# Fitting a nanobody to a GNAT family N-acetyltransferase

The nanobody covers a mixed surface on this GNAT family N-acetyltransferase: an acidic, proline-containing loop, a helix bearing methionines, and strands that present hydrophobic side chains and arginines near the C-terminal tyrosine. Nothing here comes from an experiment, and all structures and effects on binding are computed.

Target sequence: MNEHWQTSDWDLMDGETLLGRLTGYDVDQPRFLLRFAPTPAWEPIRPLFDAFAALRGPDPEGTAMMRVLRPIRDLGLTLVPAGGGTPLTEYILTIDGDEARLRY

Starting nanobody: QVQLVESGGGMVQPGGSLRLSCAASGFSFSLFDMSWVRRAPGKGPEWVSTISPMGGTTDYADSVKGRFTISRDNAKNTLYLQMNSLKPEDTALYYCAKINFFYPLEVAYWGQGTQVTVSS

Numbering is sequential along each chain and follows no antibody scheme. Every swap is in the binder, and each mutant is built from the running best and compared with it.

## CDR2 and the target's C-terminus

D59G is predicted to leave the stability of the complex about the same, so the start remains the running best. This CDR2 aspartate only grazes target Q29, and glycine makes no lasting contact, so there seems little to lose. Elsewhere, binder Y103 gains contact with target M65.

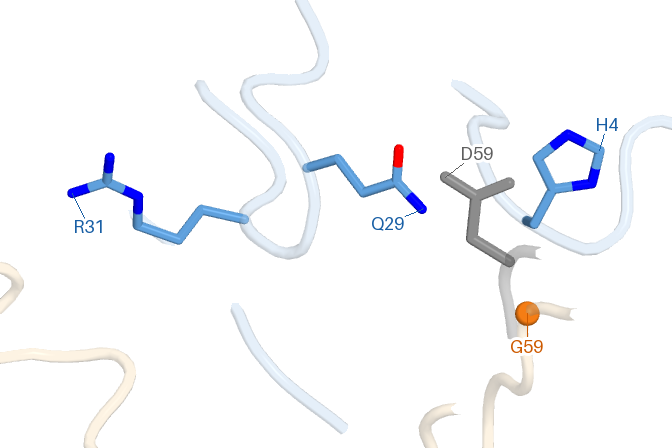
Binder D59G, with the old side chain in gray, the new residue in orange and target H4, Q29 and R31 in blue. Only one of the repeated predictions is pictured each time, with dashes for its possible hydrogen bonds; a bond that most other predictions lack is treated as absent in the text.

G55R with F101P is computed to be unfavorable, and the pair is dropped. Binder G55 lies at the edge of target Y104, while F101 in CDR3 rests against target P30, R101 and R103. The mutant cannot be placed reliably on the target. Replacing a glycine or introducing a proline could each distort a loop, and neither swap can be singled out.

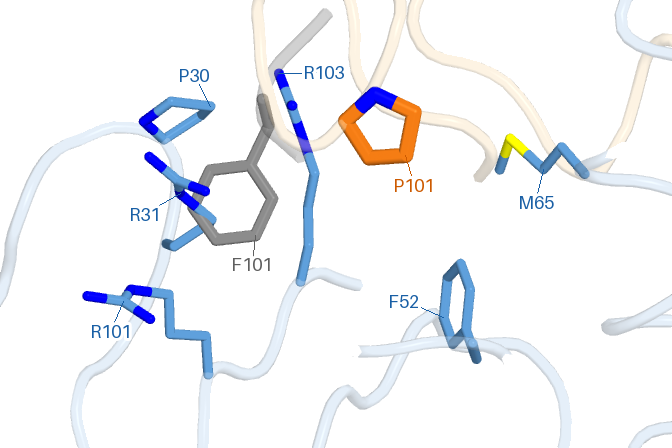
Binder F101P near target P30, R101 and R103.

S52N is predicted to destabilize the complex and is set aside. Serine hydrogen-bonds to the backbone of target Y104. The longer asparagine may not fit that short-range bond, though the mutant's pose is too uncertain to tell.

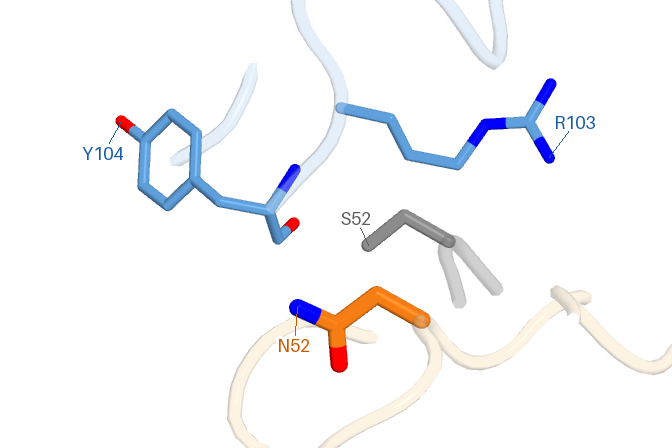
Binder S52N beside target R103 and Y104.

M54F is computed to be favorable and gives the new running best. Phenylalanine lies against the same target residues as methionine: E90, Y91, I92 and Y104. A flat, rigid ring probably fills this partly aromatic patch better than a flexible chain does. Binder Y103 also picks up target M65.

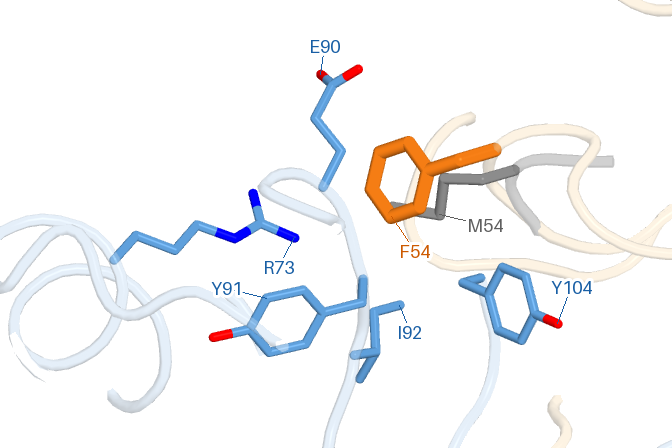
Binder M54F among target E90, Y91, I92 and Y104.

## Around the target's arginines

D33R, in CDR1, is predicted to destabilize the complex greatly and is discarded. The aspartate forms a salt bridge with target R103, whereas the mutant has no dependable pose. Charge reversal likely turns that attraction into repulsion between two arginines.

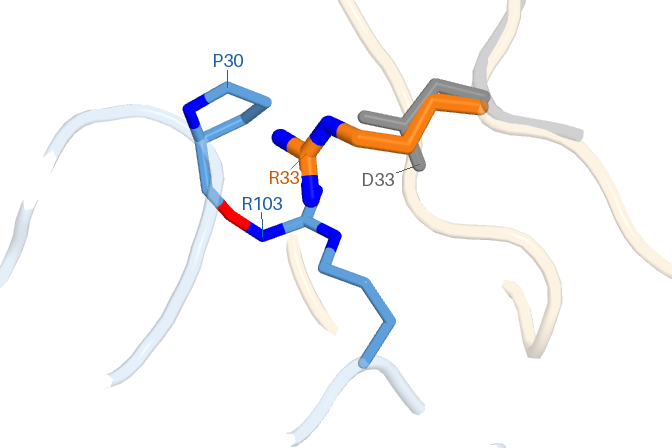
Binder D33R, laid onto the earlier design's pose, with target P30 and R103.

F101R is computed to be unfavorable, so phenylalanine stays. Its ring contacts target P30, R31 and R103, and arginine trades this packing for a backbone hydrogen bond to target R31. Binder Y103 also loses target G57 and D59, and binder E106 loses target P60. A positive charge plausibly suits this basic neighborhood less well than an aromatic face, against which arginines can lie.

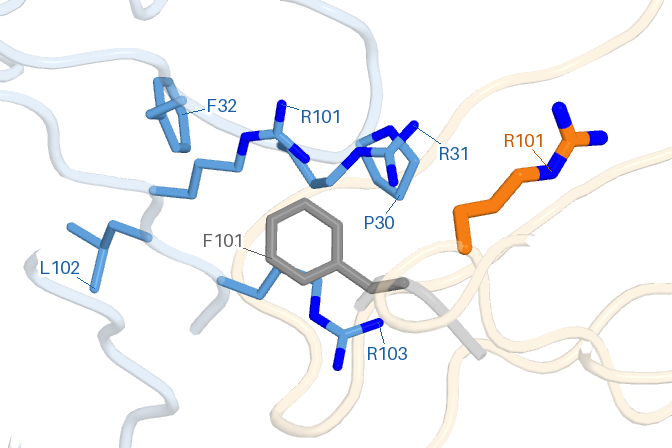
Binder F101R near target P30, R31 and R103.

## CDR3 and the acidic loop

L105N is predicted to stabilize the complex and joins M54F in the running best. Neither residue holds a contact with the target, so direct interactions do not explain the gain. Binder F102, however, now touches target R101 and makes a backbone hydrogen bond to it, while binder E106 adds packing against target D59. The swap may act by adjusting how CDR3 sits.

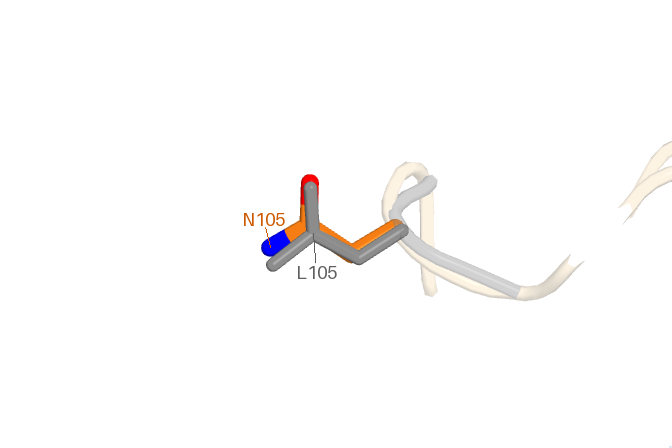
Binder L105N, with no target residue close enough to be drawn.

Together, D59N and E106R are computed to be roughly neutral and are not kept. Binder N59 reaches target W5, where the aspartate had no steady partner. Binder E106 lies along target P58, D59 and P60 and hydrogen-bonds to the backbone of target D59, all of which arginine gives up. Binder F102 loses target I92, T94 and its bond to R101, but binder F32 and F101 gain target M65, and F101 also gains target F52. These gains and losses may cancel.

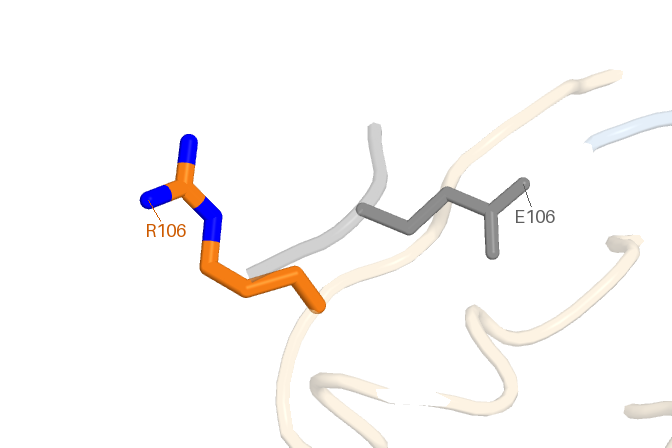
Binder E106R, with the old binder laid onto the new pose and no target residue close enough to be drawn.

## The CDR2 turn and CDR1 at the helix

G55K is computed to be strongly unfavorable, and glycine is retained. Lysine finds no steady partner in place of glycine's light touch on target Y104, and neighboring binder G56 loses its backbone bond to that tyrosine. CDR1 loses contacts with target E61 and G62, although CDR3 gains some with target P30 and D59. The turn may need a backbone shape that glycine adopts most easily.

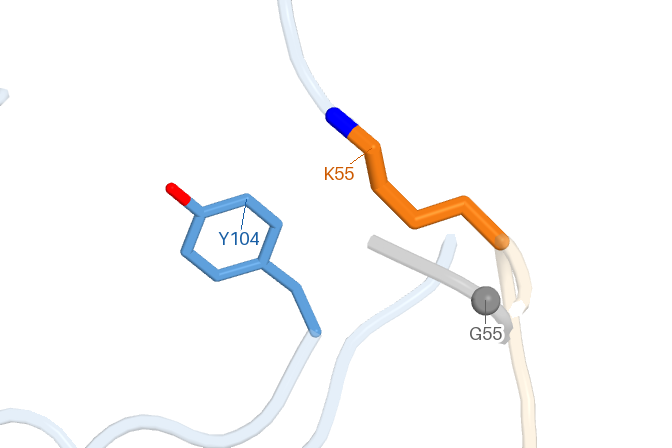
Binder G55K beside target Y104.

L31N makes little predicted difference to stability, leaving the running best unchanged. Leucine contacts target G62, M66 and I92, while asparagine meets target M65 and I92 and hydrogen-bonds to target R73. That new bond may offset the losses, which include binder F102's bond to target R101 and binder Y103's contact with target M65.

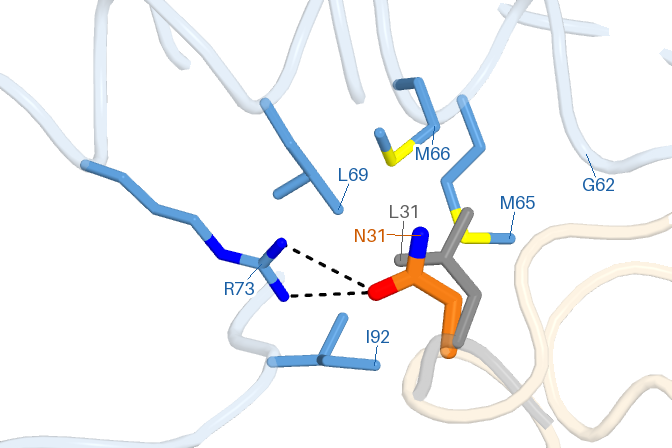
Binder L31N among target G62, M65, M66, R73 and I92.

G56A is predicted to destabilize the complex markedly and is left behind. Alanine keeps the backbone-to-backbone hydrogen bond with target Y104 and even adds packing there. Farther away, binder F102 leaves target I92 and T94 for L55, and binder F32 loses target E61, while other contacts form with target P30 and M65. One extra methyl group may be enough to shift how the whole binder sits.

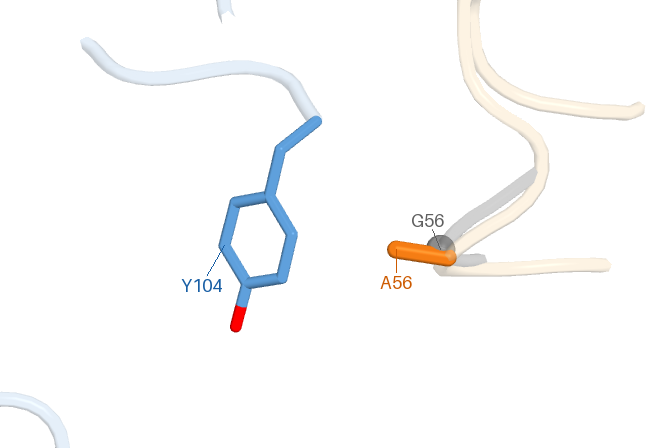
Binder G56A beside target Y104, with the old binder laid onto the new pose.

## CDR1 and CDR3 along the loop and helix

G26A combined with Y103F is predicted to stabilize the complex substantially, and both enter the running best. Binder position 26 only brushes target E61 before and after. At binder position 103, either ring contacts target L55, R56, G57, D59 and M65. The unchanged contacts do not explain the gain, and this mutant alone cannot divide the credit.

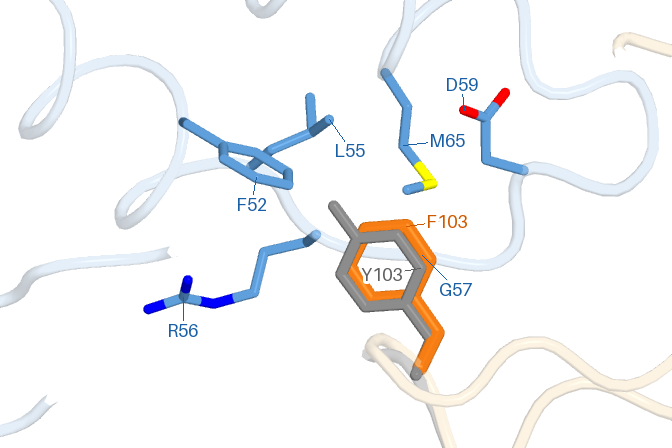
Binder Y103F among target L55, R56, G57, D59 and M65.

F103Y, which restores tyrosine while keeping A26, is computed to be unfavorable, so F103 stays. The ring's partners are the same, but binder F102 loses its backbone bond to target R101. This isolates a contribution from phenylalanine, perhaps because a partly buried hydroxyl sheds water without adequate compensation. A26 may still contribute as well.

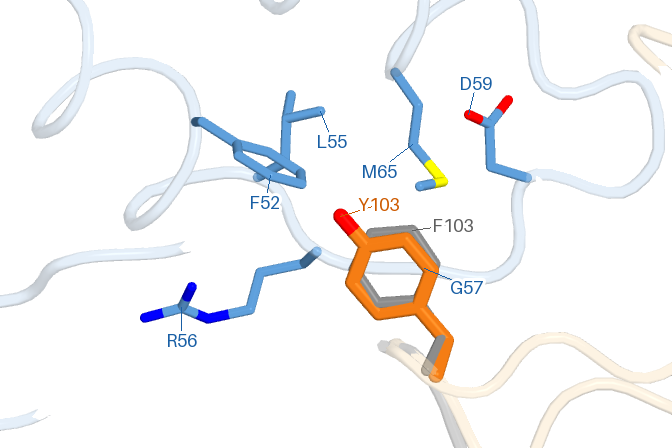
Binder F103Y among target L55, R56, G57, D59 and M65.

L31N, now made alongside A26 and F103, is predicted to destabilize the complex and is dropped. Asparagine again bonds to target R73 and touches target M65 and I92, giving up leucine's contacts with G62 and M66. Binder S28 gains a bond to the backbone of target E61, but binder F103 loses target M65. Trading packing for a polar bond broke even earlier, so its cost seems to depend on the surrounding sequence.

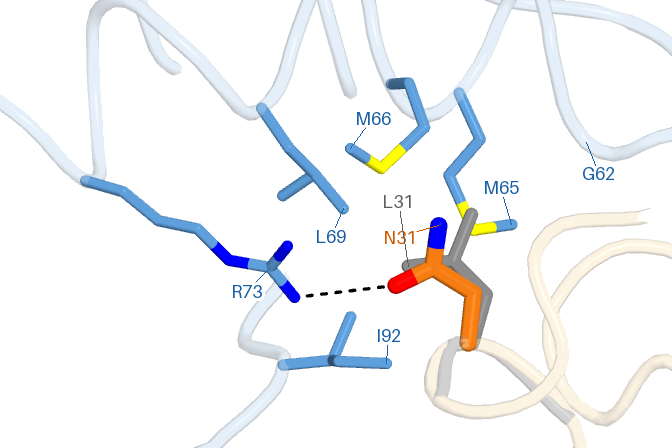
Binder L31N with target G62, M65, M66, R73 and I92.

F27Y is computed to be unfavorable and is not adopted. Both rings lean on target E61, and the contacts offer no explanation for the difference.

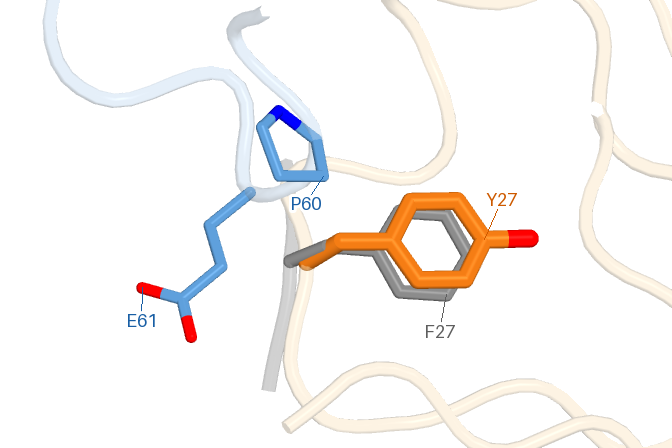
Binder F27Y beside target P60 and E61.

Pairing G55V with N100L is predicted to destabilize the complex severely, so neither is kept. Binder G55 skims target Y104, binder N100 skims target D59 and M65, and the mutant's placement is unreliable. Branched valine could strain the CDR2 turn, in line with the other swaps of G55, but a cost from N100L cannot be excluded.

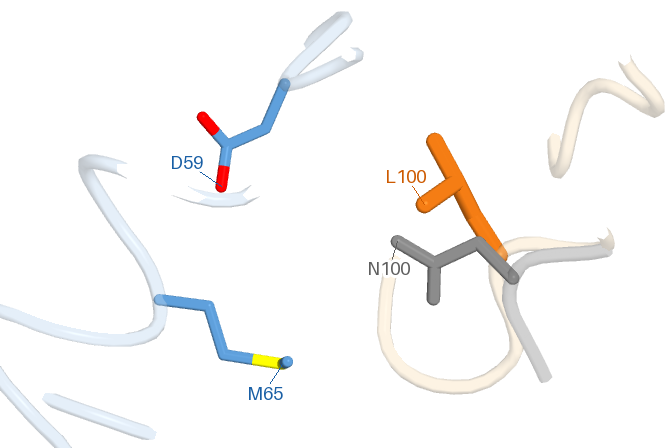
Binder N100L near target D59 and M65.

## The whole interface

The best design overall carries G26A, M54F, Y103F and L105N. It is predicted to form a far more stable complex than the start, with a confidently modelled interface.

Final nanobody: QVQLVESGGGMVQPGGSLRLSCAASAFSFSLFDMSWVRRAPGKGPEWVSTISPFGGTTDYADSVKGRFTISRDNAKNTLYLQMNSLKPEDTALYYCAKINFFFPNEVAYWGQGTQVTVSS

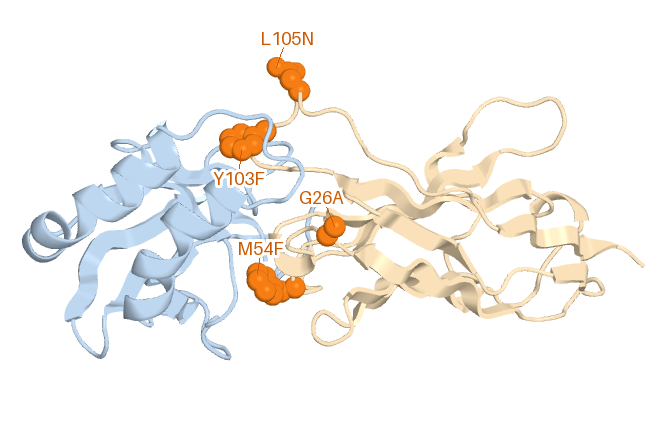
The final complex, with the target in pale blue, the binder in pale orange and side chains that differ from the start as orange spheres.

The predictions favor a binder that meets this target with aromatic rings. F54 covers the patch around target Y91, I92 and Y104. In CDR3, F101 lies against target F32 and R103, F102 spans the helices and strands, and F103, preferred over tyrosine, sits by target L55 and M65. In CDR1, phenylalanine is favored at 27 and leucine is the safer choice at 31. Asparagine is preferred to leucine at 105, despite making no steady contact.

Polar anchors surround this packing. The predictions favor an acidic D33 opposite target R103, and a small S52 with glycines at 55 and 56 around target Y104. Binder S28, K98 and E106 bond to the backbone of the acidic loop, although E106 is replaceable in one paired mutant. The changes to avoid are positive charge at binder 33 or 101, larger residues at 52, 55 or 56, and hydroxyls on the rings at 27 and 103.